# Mutational analysis of a nanobody designed against a PqqD family protein

The target is a PqqD family protein from Candidatus Thiodictyon syntrophicum.

Target sequence: MCPLTVSFDDPLRISEQVLYQEVHGETVLLDLAGERYYSLNDVGTRVWSLLGRGLSVTEIHACILAEYAVEPEVLTRDLATLLSDLTTTGLITVAVPAENAAD

Starting nanobody, numbered sequentially along the chain: EVQLVESGGGLVQAGGSLRLSCAASGFNLFSNTDYWYRQAPGKEREWVAAILSDGSIYYADSVKGRFTISRDNSKNTVYLQMNSLKPEDTAVYYCNVRKRISNFLYEIYWGQGTQVTVSS

All structures here are computed rather than measured, so every effect on binding is a prediction.

(1) The expectation is that p.Ile101Val/p.Asn103Glu, in the nanobody's CDR3 loop, weakens binding. In the parent sequence, Ile101 rests against target Tyr38 and Asp85, while Asn103 hydrogen-bonds to target Asp78 and, through its backbone, to Asn41. The mutant cannot be placed reliably and is dropped. Glutamate may be repelled by Asp78, and the shorter valine may pack less well.

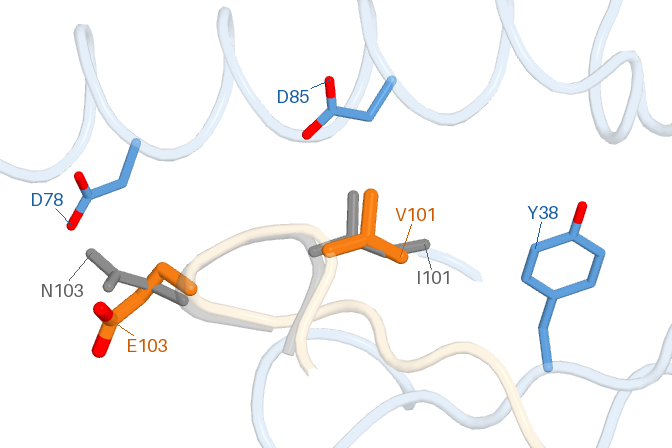
Mutations p.Ile101Val/p.Asn103Glu near target Tyr38, Asp78 and Asp85, with old side chains gray, new ones orange and target residues blue. Dashes in these pictures mark polar contacts in a single prediction; the discussion ignores those that don't recur across predictions.

(2) For the CDR3 mutant p.Leu105Glu/p.Ile108Asp, the predicted effect is reduced binding. Leu105 normally sits against target Leu40, Leu82 and Leu86. Ile108 covers the target strand from Tyr37 to Ser39 and pairs with the Tyr37 backbone. No dependable binding mode emerges, plausibly because carboxylates are costly to bury against nonpolar surfaces. The parent sequence is retained.

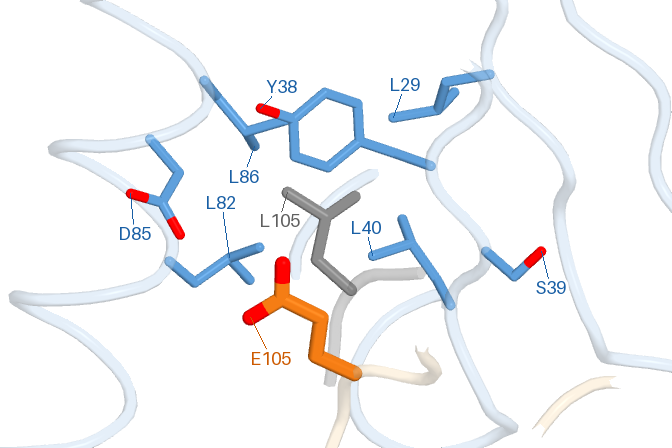
Mutation p.Leu105Glu with target Tyr38, Leu40, Leu82 and Leu86.

(3) Modelling indicates that p.Asn28Ser/p.Ser102Asn/p.Asn103Arg greatly strengthens the interface, and this mutant becomes the parent sequence. In CDR3, Ser102 only grazes a target helix, whereas Asn102 packs against its Leu82 and hydrogen-bonds to Asp85. Arg103 keeps the backbone bond to target Asn41 and replaces the hydrogen bond to Asp78 with a salt bridge. Position 28, in CDR1, makes no lasting contact in either form. Better complementarity to the acidic helix probably explains the gain, although no mutation is tested alone.

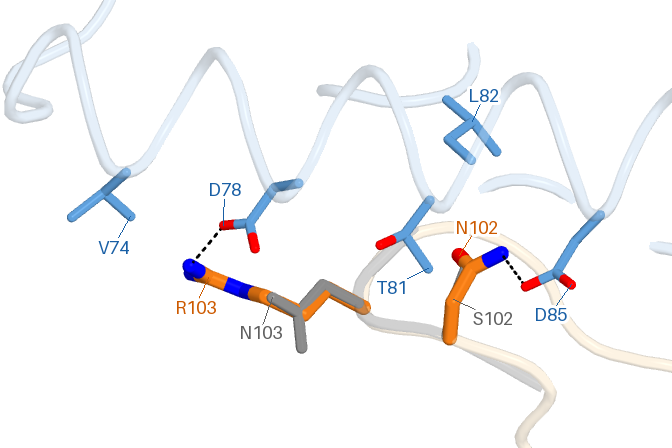
Mutations p.Ser102Asn/p.Asn103Arg with target Asp78, Thr81, Leu82 and Asp85.

(4) The expectation is that p.Phe104Met/p.Glu107Arg, in CDR3, strengthens binding, and both mutations are carried forward. Like phenylalanine, Met104 pairs with the backbone of target Asn41 and packs against Asn41, Val43, Gly44, Asp78 and Leu82. Position 107 retains target Tyr38 but gives up a salt bridge with Arg36. Instead, Arg107 lies against Arg36 despite their like charges, and hydrogen-bonds to the target's Tyr37 backbone. That bond, or a closer fit by flexible methionine, may outweigh the less favorable electrostatics.

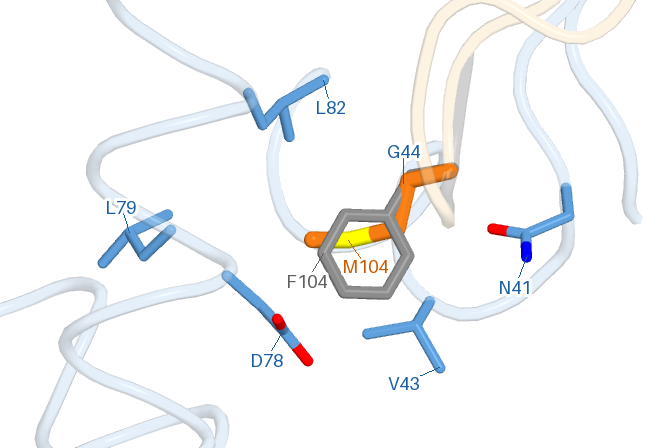
Mutation p.Phe104Met with target Asn41, Val43, Gly44, Asp78 and Leu82.

(5) For the CDR3 mutant p.Asn102Lys/p.Tyr106Trp, the predicted effect is sharply reduced binding. In the parent sequence, Asn102 contacts target Thr81 and Leu82 and hydrogen-bonds to Asp85, while Tyr106 pairs with the backbone of target Ser39. The mutant has no trustworthy placement and is discarded. Lysine's charge should suit Asp85, but its length may not fit where asparagine does, and tryptophan may also contribute.

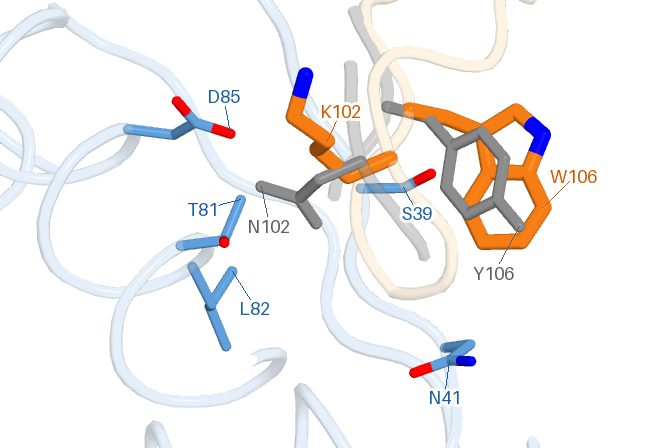
Mutations p.Asn102Lys/p.Tyr106Trp with target Ser39, Asn41, Thr81 and Asp85.

(6) Modelling indicates that p.Leu105Phe/p.Ile108Asn, in CDR3, weakens the interface, so the parent sequence stands. Phe105 keeps leucine's contacts with target Tyr38, Leu40 and Leu86 and extends to Leu82, Asp85, Thr89 and Leu91. Asn108 holds on to target Tyr37 but trades packing on Tyr38 and Ser39 for a hydrogen bond to Ser39. Nanobody Arg107 also loses its bond to the Tyr37 backbone. A poorer fit along the strand may cancel any benefit from the ring.

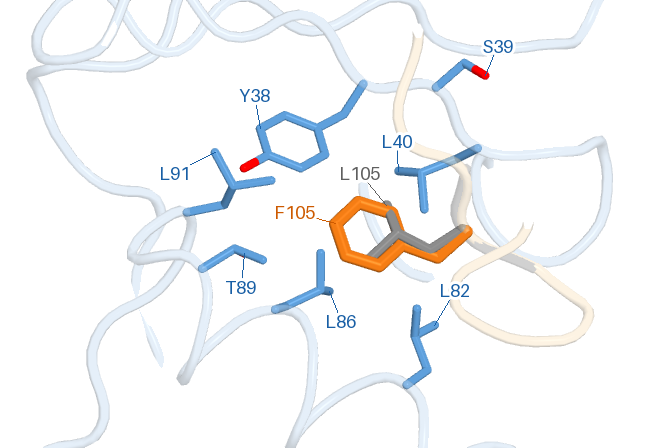
Mutation p.Leu105Phe with target Tyr38, Leu40, Leu82, Leu86, Thr89 and Leu91.

(7) The expectation is that p.Met104Gly/p.Tyr106Ala, in CDR3, severely weakens binding, and it is not kept. The backbone bonds to target Asn41 and Ser39 survive. However, glycine loses all of methionine's packing around target Val43, Gly44 and Leu82, and nanobody Arg107 releases the Tyr37 backbone. Backbone pairing alone appears insufficient, and glycine may also make the loop more flexible.

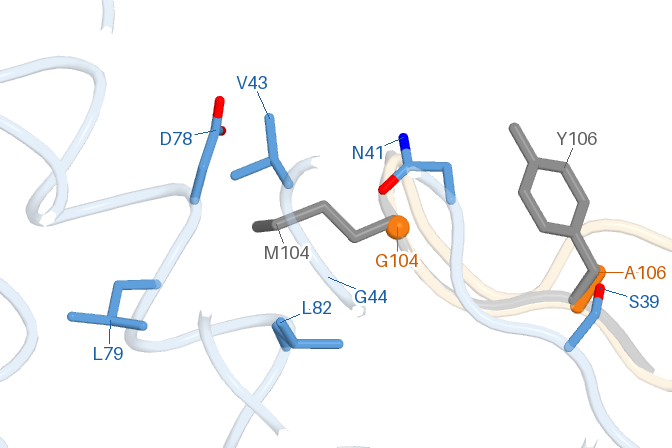
Mutations p.Met104Gly/p.Tyr106Ala with target Ser39, Asn41, Val43, Gly44 and Leu82.

(8) For p.Thr33Asp/p.Arg98Ser, the predicted effect is enhanced binding, and the mutant becomes the parent sequence. Position 33, in CDR1, has no persistent target contact before or after. At the start of CDR3, Ser98 gives up the salt bridge between Arg98 and target Glu26 and forms nothing in its place. The contacts do not explain the improvement.

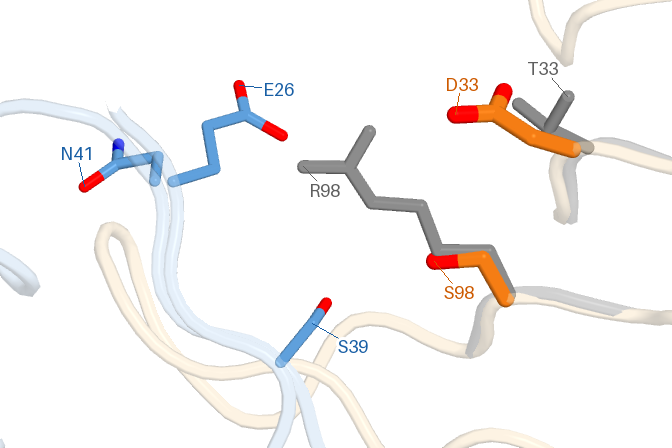
Mutations p.Thr33Asp/p.Arg98Ser with target Glu26, Ser39 and Asn41.

(9) Modelling indicates that p.Asn102Thr/p.Arg107Gln, in CDR3, greatly weakens the interface, and it is set aside. Thr102 touches target Thr81 and Asp85 but lacks asparagine's hydrogen bond to Asp85 and its packing on Leu82. Gln107 retains only target Tyr38, losing Arg36 and the bond to the Tyr37 backbone. Both replacements remain polar, which suggests that reach and geometry matter beyond polarity.

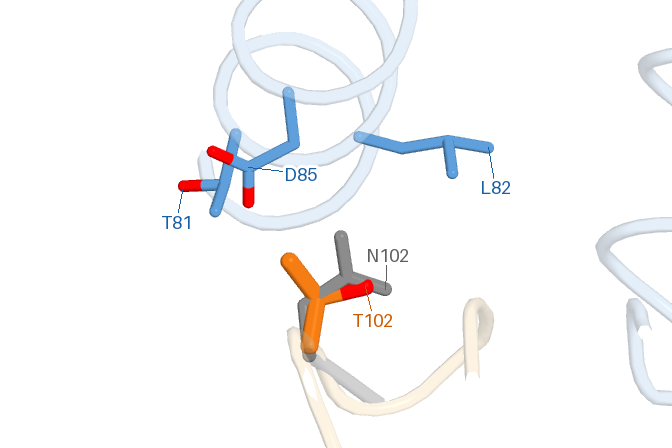
Mutation p.Asn102Thr with target Thr81, Leu82 and Asp85.

(10) The expectation is that p.Leu105Tyr/p.Tyr106Trp, in CDR3, weakens binding, leaving the parent sequence in place. Tyr105 exchanges target Leu86 for Leu82 and hydrogen-bonds to Asp85. Trp106 keeps the backbone pairing and adds packing on target Ser39 and Asn41. Elsewhere in the loop, Ile101 loses target Tyr38 and Asp85, Asn102 moves from Thr81 toward Asp78, and Arg103 reaches Val74. The larger rings seem to gain contacts by displacing their neighbors.

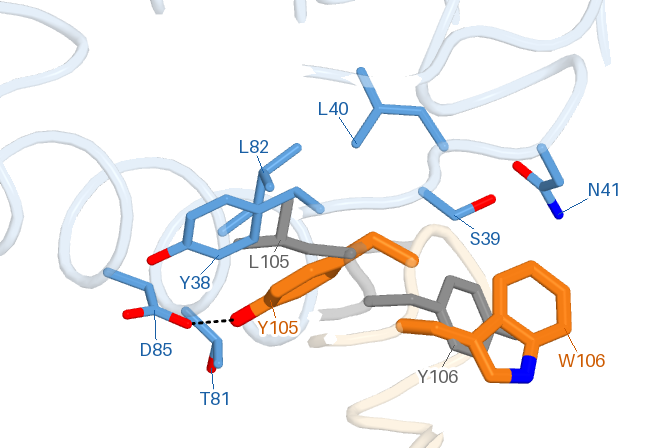
Mutations p.Leu105Tyr/p.Tyr106Trp with target Tyr38, Ser39, Asn41, Leu82 and Asp85.

(11) For the CDR3 mutant p.Ile101Leu/p.Arg107Asn, the predicted effect is strongly reduced binding, and it is not adopted. Leu101 still meets target Tyr38 but no longer Asp85. Asn107 preserves the contact with Tyr38 and the bond to the target's Tyr37 backbone, yet loses Arg36. That bond is therefore not enough to rescue the mutant, and isoleucine's shape or arginine's length may be needed too.

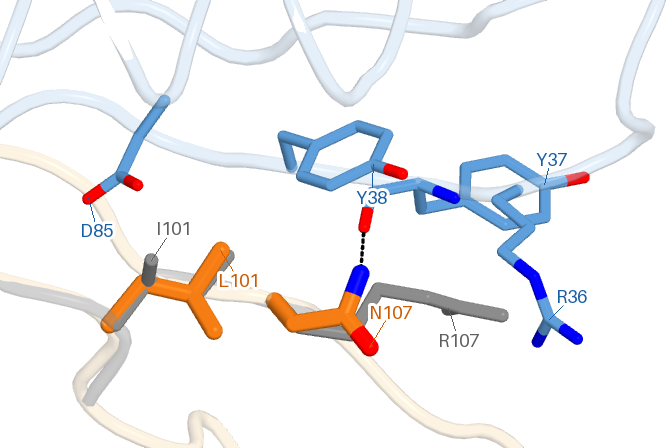
Mutations p.Ile101Leu/p.Arg107Asn with target Arg36, Tyr37, Tyr38 and Asp85.

(12) Modelling indicates that p.Leu105Arg/p.Arg107Trp, in CDR3, severely weakens the interface. No reliable complex is obtained, and the parent sequence is kept. Arginine would bring a charge to where Leu105 meets target Leu40 and Leu86, while tryptophan would put a rigid ring where Arg107 lies along target Arg36 to Tyr38. Either mismatch could be responsible.

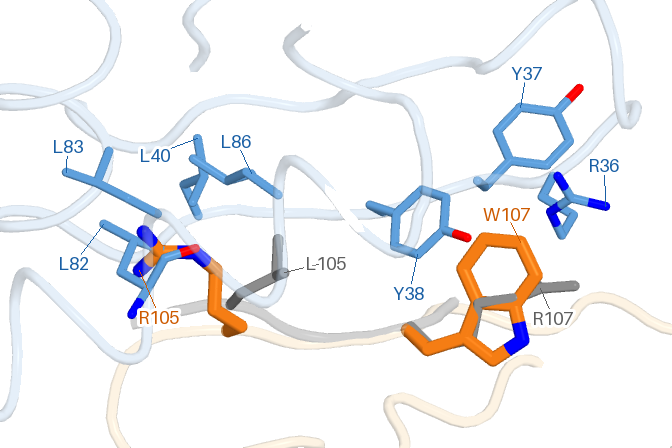
Mutations p.Leu105Arg/p.Arg107Trp, laid onto the parent's pose, with target Arg36, Tyr38, Leu40 and Leu86.

(13) The expectation is that p.Ile101Ala/p.Leu105Ile, in CDR3, greatly weakens binding. The mutant has no well-defined position on the target and is discarded. Both original residues contact target Tyr38 and Asp85. Alanine is probably too small to span them, and isoleucine, which branches closer to the backbone than leucine, may fit poorly against target Leu40 and Leu86.

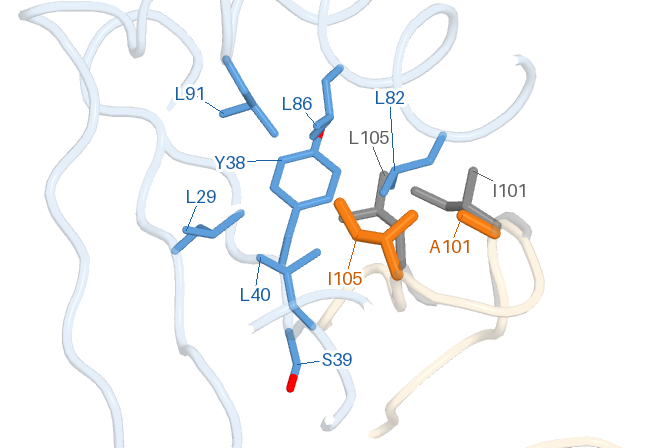
Mutations p.Ile101Ala/p.Leu105Ile with target Tyr38, Leu40, Leu82 and Leu86.

(14) For the CDR3 mutant p.Asn102Val/p.Met104Leu, the predicted effect is sharply reduced binding. Its placement is uncertain, and neither mutation is kept. Valine cannot reproduce the side-chain hydrogen bond from Asn102 to target Asp85. Leucine may fit less well than methionine beside target Val43 and Gly44, although the two effects cannot be separated.

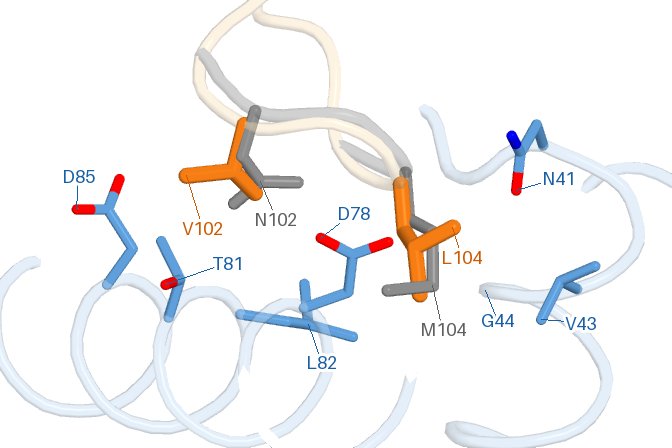
Mutations p.Asn102Val/p.Met104Leu with target Val43, Gly44, Leu82 and Asp85.

(15) Modelling indicates that p.Ile101Asn/p.Arg107Tyr/p.Ile108Thr, in CDR3, greatly weakens the interface. No credible binding mode is found, and the parent sequence remains. All the replaced residues pack against target Tyr38. Exchanging the isoleucines for polar residues probably erodes this hydrophobic cover, while tyrosine may not match the way Arg107 reaches the target's Tyr37 backbone.

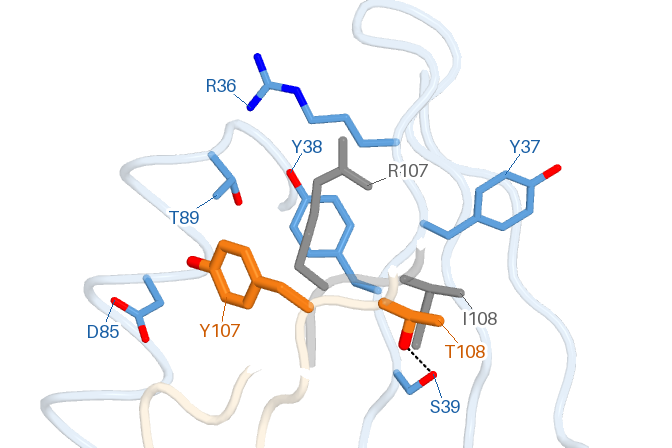
Mutations p.Arg107Tyr/p.Ile108Thr with target Arg36, Tyr37, Tyr38 and Ser39.

(16) The expectation is that p.Arg103His/p.Leu105Ile, in CDR3, severely weakens binding, and it is not carried forward. His103, shorter and mostly uncharged, keeps the backbone bond to target Asn41 but loses the salt bridge with Asp78. Ile105 retains target Tyr38 and Leu40 but exchanges Asp85 and Leu86 for Leu82. Nanobody Met104 also stops packing on Asn41. Both mutations plausibly loosen the grip on the helix.

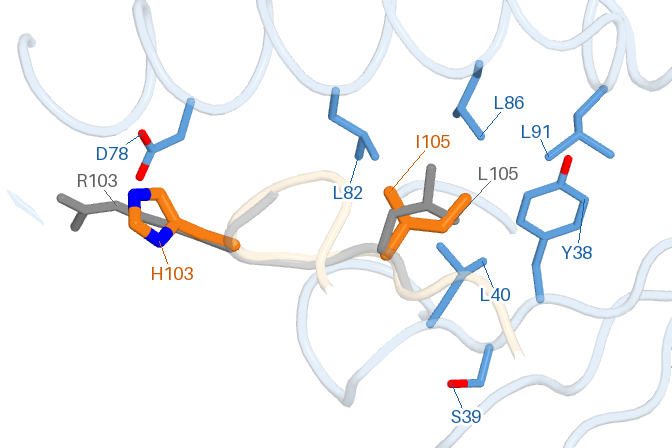
Mutations p.Arg103His/p.Leu105Ile with target Tyr38, Leu40, Asp78, Leu82 and Leu86.

The best design overall is mutant 8, which carries p.Asn28Ser/p.Thr33Asp/p.Arg98Ser/p.Ser102Asn/p.Asn103Arg/p.Phe104Met/p.Glu107Arg. It is predicted to bind far better than the starting nanobody, although its modelled interface is only moderately certain.

Final sequence: EVQLVESGGGLVQAGGSLRLSCAASGFSLFSNDDYWYRQAPGKEREWVAAILSDGSIYYADSVKGRFTISRDNSKNTVYLQMNSLKPEDTAVYYCNVSKRINRMLYRIYWGQGTQVTVSS

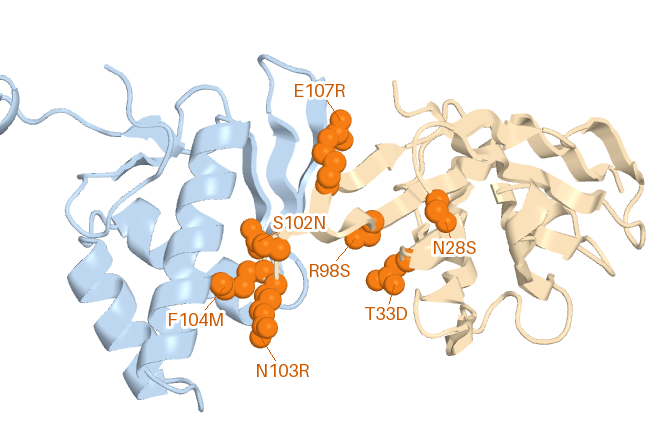
The final complex, with the target pale blue, the nanobody pale orange and side chains that differ from the start as orange spheres.

The predictions favor a binder whose CDR3 residues 101 to 108 run along the target's Arg36 to Asn41 segment and also contact the helix bearing Asp78 to Leu86. The backbones of nanobody residues 104, 106 and 108 pair with target Asn41, Ser39 and Tyr37, respectively, and framework Trp110 adds packing on Tyr37. Because mutations are always tested in combination, each side-chain preference is an inference.

The favored nonpolar residues are isoleucine at 101 and 108, against target Tyr38, methionine at 104, beside Val43, Gly44 and Leu82, and leucine at 105, against Leu40 and Leu86. The acidic helix appears to want asparagine at 102 for Asp85 and arginine at 103 for Asp78. Tyrosine is preferred at 106, and arginine at 107 despite the nearby target Arg36. The salt bridge to target Glu26 appears dispensable.

The predictions argue against charge at 105, acidic residues at 103 or 108, removal of the side chain at 104, and aromatic rings at 105 or 107. Even conservative exchanges among leucine, isoleucine and valine appear only in mutants predicted to bind less well, suggesting that this target favors exact shape over added bulk or hydrophobicity alone.